# Editing a minibinder against a Moritella outer membrane protein

The target was an outer membrane protein from Moritella.

Target sequence: MKKQLLALTILTALSNNVTADMLGTYFGADVWKSGVDGTLSYNNTDFTTDYEDTYNYRIYAKFEHPIPLIPNVALSLSNIDIEGSSAGENINLKTVDFTLYYEFLDNDIVSLDAGVTWRQLNGTFEDGSTDVSFSGPLPMGYAYGEVGLPMFPLKAFAMINAIGITGDVYGDAEIGLAFMINPGYVLDWSIRAGYRIQQLDFKVDDVKADATIDGVFVGLEGHF

Starting minibinder sequence: SPLHLDEEFQEDLFKNAAKIVRAMKSSDEDSPAELFEAFLSLTSTVLDYAREHGLSLAAVKQIFAALAVLIATIDEFDDDDFEEFEEESN

Co-folded model of the target and the binder:
């Protein structure tokens, strides 16, 4: 059996049929058009990351359940691929987020969630003659909120994953609107659009980043 | 009790998941459309299979949960595994 199919089987075994009926399941894909500003350092040598807008991608799933003592779970995969002005110059950042969260407020209008995110960051930097790889975990606080309009299929939302150490902020925040295409169906769909800011302020091995990525995103989210 | 899915469906799921991951790695002008197309194709594949085999909503949710893990881990295997799955999906 291939490794990917084994992982599929293991996760399926962790979800029993009775609990799965009660799960709220969200899954979605985003395209983020963003510009990158800042510096990347290797062995205390600075490189500029001021590049034109690029497309960046995110796919995610959330699993919510009614059992109050067991946290909800979210998984998110994101890829940032930045090509420099010179041939062979490339920066790639991949993240896999695992989020555990609780719903502190959930009524017909307002929803508030809070928890923790474990972000696994994997990156590469290439510069013609240099090829550097780095990876490391980034634990963060998670918060999410949304406000709906009664009798109108529109919600405003905000999300933040962040950690602050000695005045620096590592993290990721977004705000936007979601339009519900077919509310009330078992599988309903929403179109999301908003603005996202990611602050990359970290040091892993000999690599140091102090960069901001920000721009607009659009996405499609299914729920059942 | 774990889900028992036929091998052909599992290969189709992996093929569609691999397309999503490949679209996420691309910087092409077509990459946004390819991502959404692969995402919708994966969704349709699961729903069509569920309809054909009379799967419950709970089974469908289990399949999506497993797919989330599969997609999150595909990048951590080498490209040979990725290419092998695509060739087998002919």
């Amino acid at each position: 059996m291939k490794k990917q199919l084994l992982a599929l089987t293991i996760l399926t075994a962790l979800s029993n049929n009775v609990t799965a009926d009660m799960l709220g399941t969200y899954f979605g894909a985003d395209v983020w058009k963003s510009g990158v500003d800042g510096t990347l350092s290797y062995n205390n040598t600075d490189f500029t990351t001021d590049y034109e807008d690029t497309y960046n991608y995110r796919i995610y799933a959330k699993f919510e359940h009614p059992i109050p003592l067991i946290p909800n779970v979210a998984l998110s995969l994101s890829n940032i691929d930045i090509e420099g002005s010179s041939a062979g110059e490339n920066i790639n950042l991949k993240t896999v987020d695992f989020t555990l969260y609780y719903e502190f407020l959930d009524n017909d209008i307002v929803s508030l969630d809070a928890g923790v995110t474990w972000r696994q960051l994997n990156g590469t930097f290439e510069d013609g003659s240099t090829d550097v790889s780095f990876s490391g975990p980034l634990p963060m606080g998670y918060a999410y909120g949304e406000v709906g309009l009664p009798m109108f299929p529109l919600k405003a939302f905000a999300m933040i994953n962040a950690i602050g150490i000695t005045g620096d902020v590592y993290g990721d925040a977004e705000i936007g609107l979601a339009f519900m295409i077919n509310p009330g169906y078992v599988l309903d769909w929403s179109i999301r659009a908003g603005y996202r800011i990611q602050q990359l302020d970290f040091k892993v091995d000999d690599v140091k980043a102090d960069a901001t990525i920000d721009g607009v995103f659009v996405g499609l989210e299914g729920h059942f | 009790s774990p889900l028992h899915l036929d091998e052909e469906f599992q290969e189709d799921l992996f093929k569609n998941a691999a397309k999503i991951v490949r679209a996420m790695k691309s910087s092409d002008e077509d990459s946004p459309a390819e991502l959404f197309e692969a995402f919708l194709s994966l969704t349709s594949t699961v729903l069509d299979y569920a309809r054909e085999h009379g799967l419950s909503l709970a089974a469908v949710k289990q399949i999506f949960a497993a797919l989330a893990v599969l997609i999150a881990t595909i990048d951590e295997f080498d490209d040979d595994d990725f290419e092998e799955f695509e060739e087998e999906s002919n």

All structures and effects described here came from computer predictions of the interface, and none was measured.

## p.Lys61Phe

The edit p.Lys61Phe, in binder helix 3, gave a far poorer predicted binder. Lysine had hydrogen-bonded to the backbone of target Leu23 and rested against target Leu23 and Phe224. With phenylalanine, the binder could not be placed reliably. An aromatic ring cannot supply that hydrogen bond, which may have contributed.

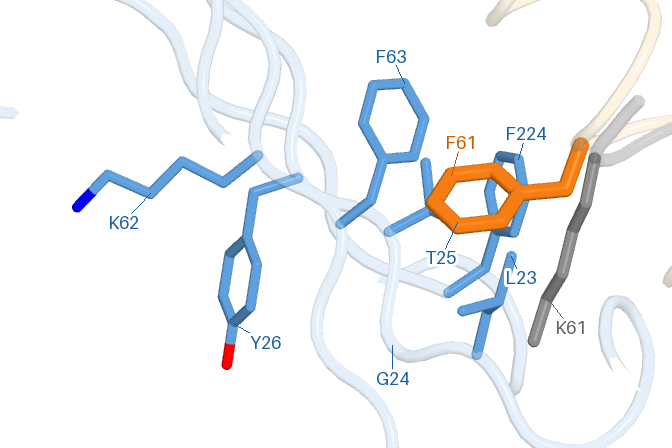
The p.Lys61Phe variant laid onto the parent pose near target Leu23 and Phe224, with the old side chain gray, the new one orange and target residues blue. Throughout, dashed lines are the polar contacts of just the one model drawn; the text goes by what most predictions agree on, which may be fewer bonds.

## p.Phe36Leu

Predicted affinity decreased sharply with p.Phe36Leu in helix 2. The original ring had covered a nonpolar patch formed by target Ala29, Val31, Gly219 and Leu220, whereas the variant had no dependable binding position. Leucine is also hydrophobic, so its shorter, branched shape may have been the difficulty.

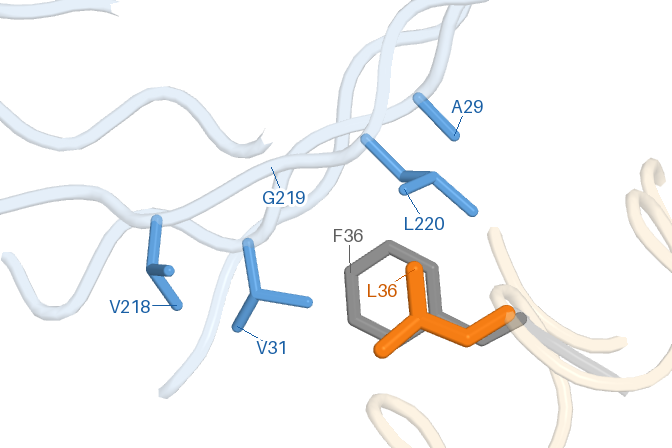
The p.Phe36Leu edit beside target Ala29, Val31, Gly219 and Leu220.

## p.Leu35Phe

The calculation favored p.Leu35Phe in helix 2, and this variant became the parent sequence. Leucine had touched target Ala29 and Tyr57. Phenylalanine kept both and reached target Asp30 and Val31, while binder Phe36 gained contact with target Val218. A broad, flat ring probably covered this stretch of strands more fully.

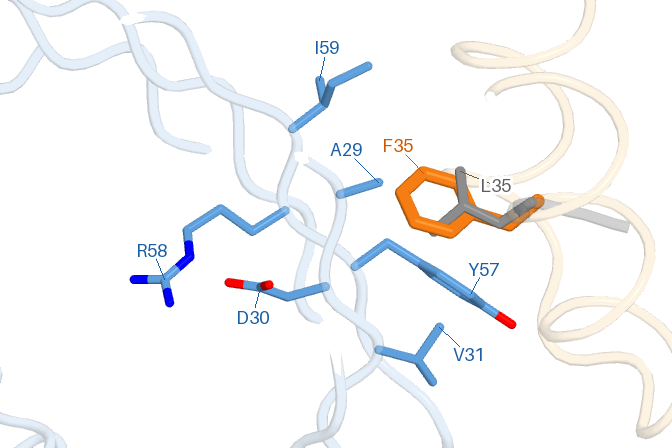
The p.Leu35Phe edit with target Ala29, Asp30, Val31 and Tyr57.

## p.Glu11Phe/p.Phe39Leu

Computed binding went down steeply with p.Glu11Phe/p.Phe39Leu. In helix 1, Glu11 had only grazed target Leu5, but in helix 2, Phe39 had lain against target Phe27, Gly28, Ala29 and Trp189. No trustworthy arrangement emerged for the variant. Removing a ring with two aromatic neighbors was a plausible cause, although the two edits could not be separated.

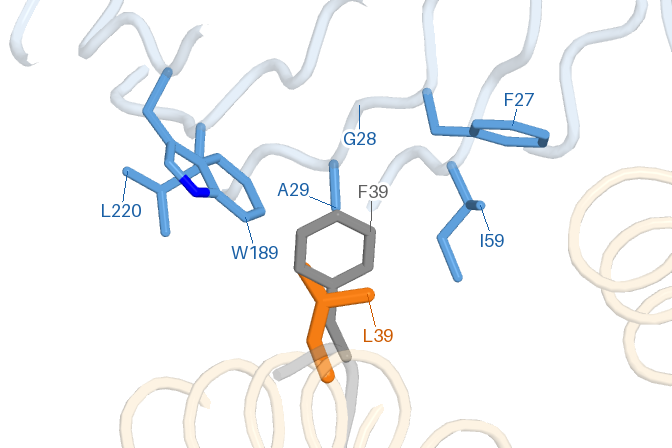
The p.Phe39Leu edit near target Phe27, Gly28, Ala29 and Trp189.

## p.Lys61Ser

In helix 3, p.Lys61Ser was expected to reduce affinity greatly. The parent's lysine had bonded to the backbone of target Leu23 and leaned on target Phe224; with serine, the binder's placement became uncertain. Serine can form hydrogen bonds, but it may have been too short to reach the target backbone.

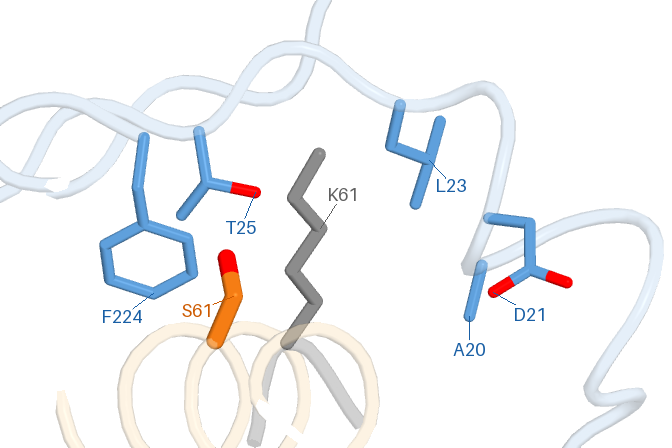
The p.Lys61Ser variant overlaid on the parent pose, with target Leu23, Thr25 and Phe224.

## p.Lys25Arg/p.Phe39Ala

The variant p.Lys25Arg/p.Phe39Ala was a poorer predicted binder. In helix 1, arginine remained near target Lys94, as lysine had been, leaving two positive charges close together. In helix 2, alanine gave up the ring's contacts with target Phe27, Gly28 and Trp189 and only brushed target Ala29. Lost hydrophobic packing seemed the likelier cause, but neither edit was tested alone.

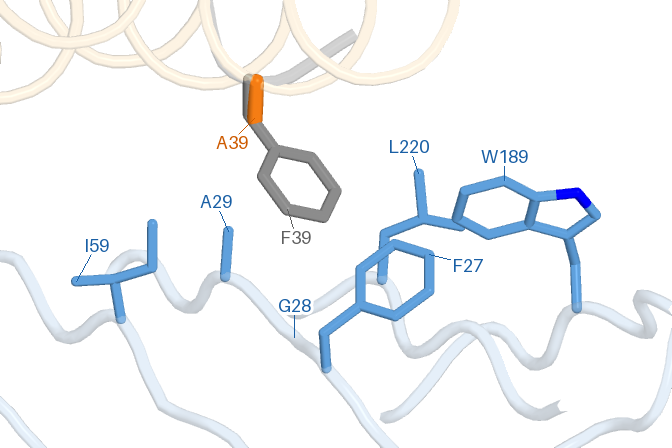
The p.Phe39Ala edit facing target Phe27, Ala29 and Trp189.

## p.Ser31Leu

The helix 2 edit p.Ser31Leu was strongly disfavored by the calculation. Serine and leucine each made only marginal contact with target Tyr57, yet the binder shifted, and its Ala58 lost contact with target Ala20. The local contacts explained little, though the shift suggested that extra bulk was hard to accommodate here.

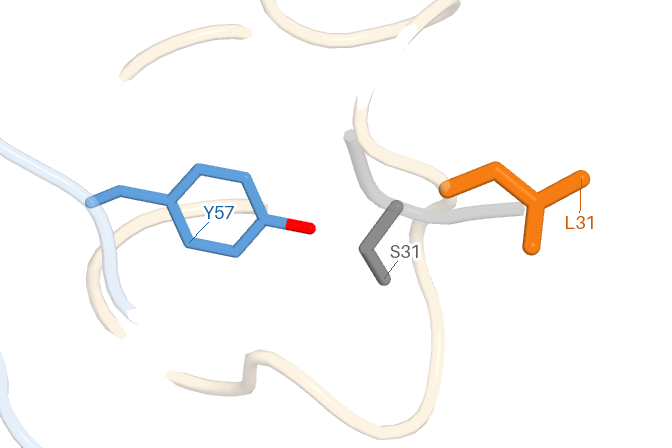
The p.Ser31Leu edit next to target Tyr57.

## p.Lys61Met

With p.Lys61Met in helix 3, predicted affinity decreased by a wide margin. Lysine had engaged target Phe224 and the backbone of target Leu23, but the methionine variant yielded no reliable complex. Methionine offers similar length and flexibility without a hydrogen-bond donor, so reach alone appeared insufficient.

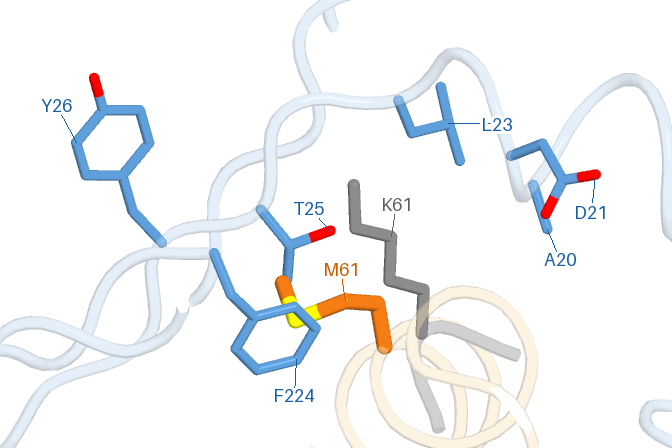
The p.Lys61Met variant superimposed on the parent pose near target Leu23, Thr25 and Phe224.

## p.Leu67Met

A much poorer predicted binder resulted from p.Leu67Met in helix 3. Leucine had made no consistent contact with the target, yet its replacement left the binding position unresolved. Direct contacts did not explain this. One possibility was that leucine helped hold the binder's own helices in place.

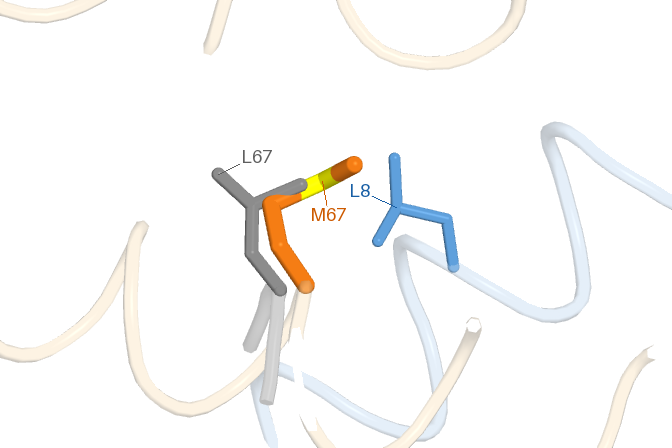
The p.Leu67Met edit shown with target Leu8.

## p.Phe39Ile

The single edit p.Phe39Ile in helix 2 was expected to reduce affinity severely. The parent's ring had met target Phe27, Gly28, Ala29 and Trp189, and with isoleucine the binder could not be positioned with confidence. This isolated position 39 as sensitive. A compact, branched side chain presumably could not reproduce the ring's fit among aromatic neighbors.

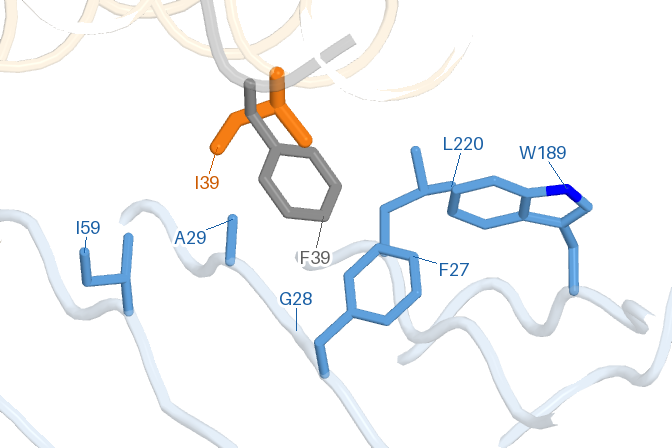
The p.Phe39Ile edit among target Phe27, Gly28, Ala29 and Trp189.

## p.Leu40Phe/p.Phe64Lys

The calculation heavily disfavored p.Leu40Phe/p.Phe64Lys. Leu40 in helix 2 had touched target Leu220, and Phe64 in helix 3 had nestled against target Phe27 and Phe224. The variant's contacts were too uncertain to interpret. Burying a charge among aromatic rings is usually costly, but crowding at binder position 40 could also have contributed.

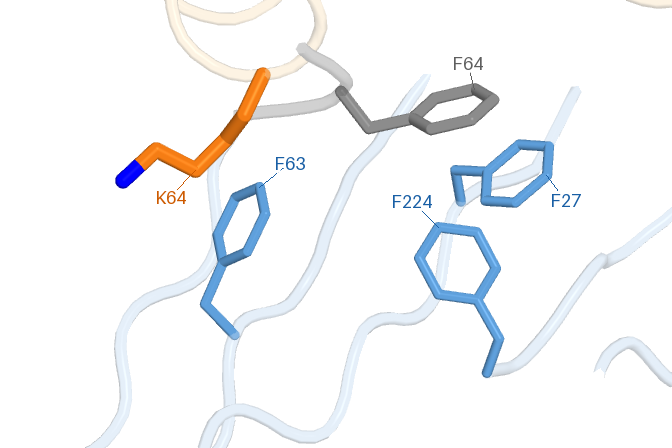
The p.Phe64Lys edit laid onto the parent pose, with target Phe27, Phe63 and Phe224.

## p.Ser27Lys

Computed binding went up with p.Ser27Lys, in the loop between helices 1 and 2, and the edit joined p.Leu35Phe in the parent sequence. Serine had scarcely reached target Glu83. Lysine lay against target Asp81 and Glu83 and formed a salt bridge with the aspartate, while binder Ser31 gained a hydrogen bond to target Tyr57. A long, positive side chain appeared to suit this acidic patch.

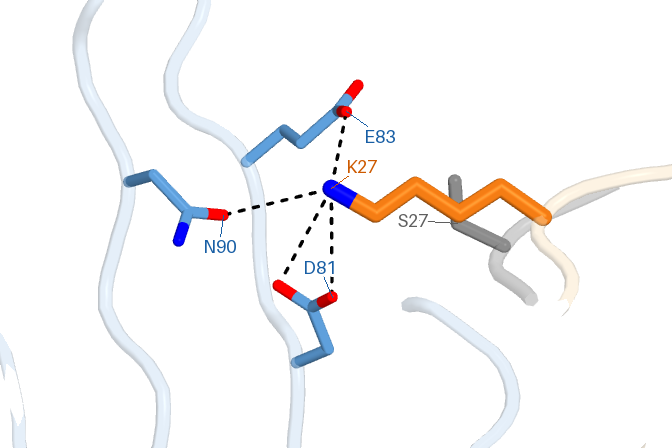
The p.Ser27Lys edit with target Asp81, Glu83 and Asn90.

## p.Ala72Val/p.Glu76Gln

Predicted affinity increased with p.Ala72Val/p.Glu76Gln in helix 3, and both edits were carried forward. Valine settled against target Val96, which alanine had only skimmed. Glutamine lightly touched the same residue, whereas glutamate had lacked a regular partner. Elsewhere, binder Ala66 and Asp75 gained contacts with target Leu14 and Leu77, respectively, and binder Ala58 parted from target Ala20. Added nonpolar contact, removal of a negative charge or both may have helped.

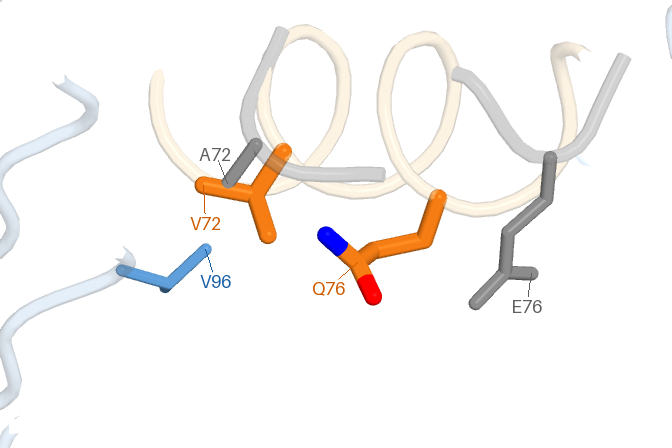
The p.Ala72Val/p.Glu76Gln edits beside target Val96.

## p.Ser31Ala

Computed binding was essentially unchanged by p.Ser31Ala in helix 2, so the parent sequence kept serine. Alanine lost the hydrogen bond to target Tyr57 and retained only a glancing contact. Binder Ala58 and Gln62 picked up target Asp21 and Ala20, while binder Leu57 and Ala66 released target Phe224 and Leu14. The bond appeared dispensable and, given the leucine result, small size probably mattered more.

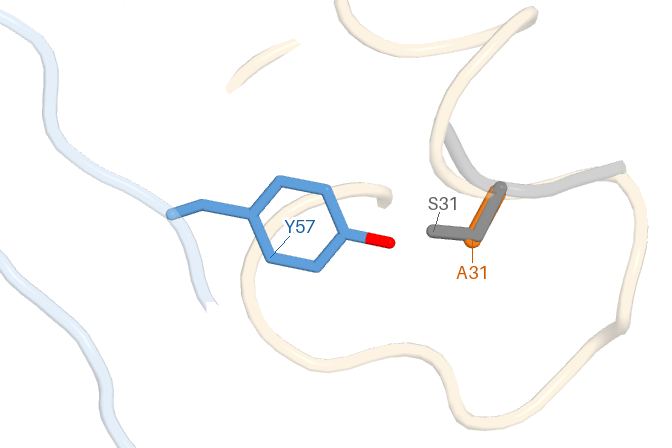
The p.Ser31Ala edit alongside target Tyr57.

## p.Ile71Lys

The helix 3 variant p.Ile71Lys was a far poorer predicted binder. Both side chains contacted target Ile59, but lysine brought a charge to that nonpolar residue, probably at the cost of shedding water. Binder Ala66 also lost target Leu14. New contacts did not compensate: binder Leu5 met target Ile10, binder Phe14 met target Lys2, and binder Glu11 formed a salt bridge with target Lys3.

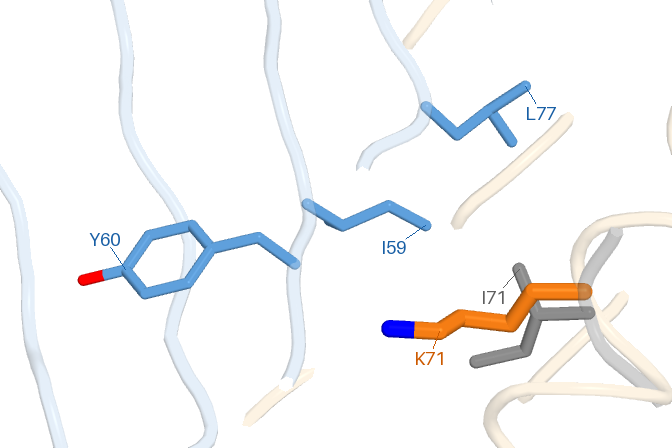
The p.Ile71Lys edit near target Ile59, Tyr60 and Leu77.

## p.Leu67Lys

Computed binding went down sharply with p.Leu67Lys in helix 3. Leucine still had no persistent target partner, and the variant had no well-defined placement, so contacts again offered no explanation. Because uncharged methionine had also been disfavored, a need for leucine's shape seemed more plausible than a charge effect alone.

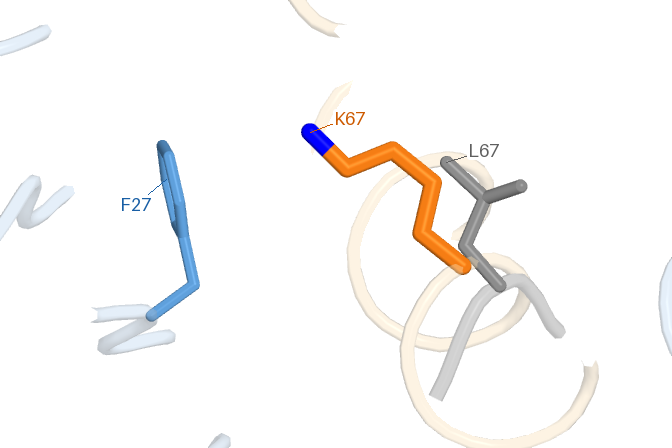
The p.Leu67Lys variant overlaid on the parent pose, with target Phe27.

## p.Lys61Gln

Predicted affinity held about level with p.Lys61Gln in helix 3, and the edit was not adopted. Lysine had bonded to the backbone of target Leu23 and touched target Thr25 and Phe224. Glutamine instead hydrogen-bonded to target Thr25 and the backbone of target Gly24, while resting against target Leu23 and Phe63. Although tested in a later parent sequence than phenylalanine, serine and methionine, it suggested that this position needed reach and a hydrogen-bond donor, with charge optional.

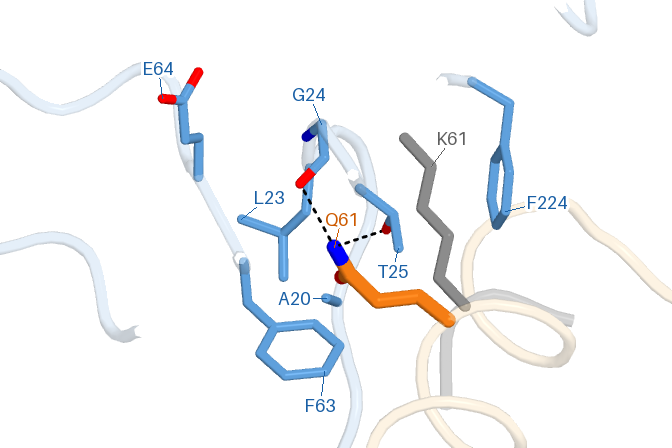
The p.Lys61Gln edit with target Leu23, Gly24, Thr25, Phe63 and Phe224.

## p.Phe36Met

The calculation was largely indifferent to p.Phe36Met in helix 2, and phenylalanine stayed. Methionine preserved contact with target Ala29 and Val31 but lost target Val218, Gly219 and Leu220, the last of which binder Phe39 picked up. A ring was apparently not essential here. The flexible, unbranched chain may have adapted where leucine could not, though the two edits were made in different parent sequences.

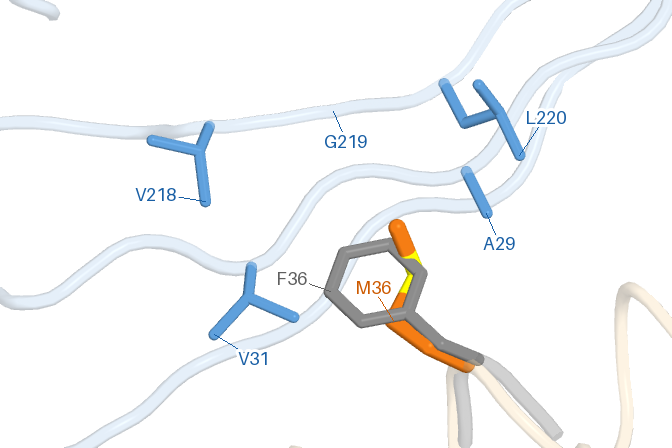
The p.Phe36Met edit beside target Ala29, Val31, Val218 and Leu220.

## The final design

The best design carried p.Ser27Lys/p.Leu35Phe/p.Ala72Val/p.Glu76Gln. It was a far better predicted binder than the starting sequence, and its interface was modelled with confidence.

Final sequence: SPLHLDEEFQEDLFKNAAKIVRAMKSKDEDSPAEFFEAFLSLTSTVLDYAREHGLSLAAVKQIFAALAVLIVTIDQFDDDDFEEFEEESN

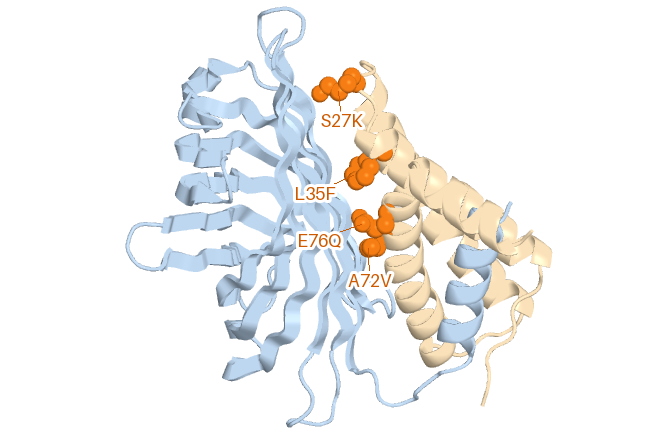
The whole final complex, with the target pale blue, the binder pale orange and side chains that differ from the start as orange spheres.

## What this target wanted from a binder

The predictions favored a broad hydrophobic face against the target's strands. Binder Phe35, Phe36 and Phe39 covered the region around target Ala29, Val31, Tyr57 and Trp189. Phenylalanine was preferred at binder positions 35 and 39, while 36 also accepted methionine. Binder Phe64, Ile71 and Val72 extended the face toward target Phe224, Ile59 and Val96, although positions 64 and 72 were edited only in pairs. Binder Met24 and Pro32 also lay against the strands but were never varied.

Among polar residues, the calculation favored a long hydrogen-bond donor, lysine or glutamine, at binder position 61, and a lysine at binder position 27 beside target Asp81 and Glu83. Binder position 31 did best when small, and 67 as leucine despite its lack of steady target contact.

The predictions argued against leucine at binder positions 31 and 36, loss of the ring at 39, short or nonpolar side chains at 61, and lysine within the hydrophobic face, at 71 and possibly at 64.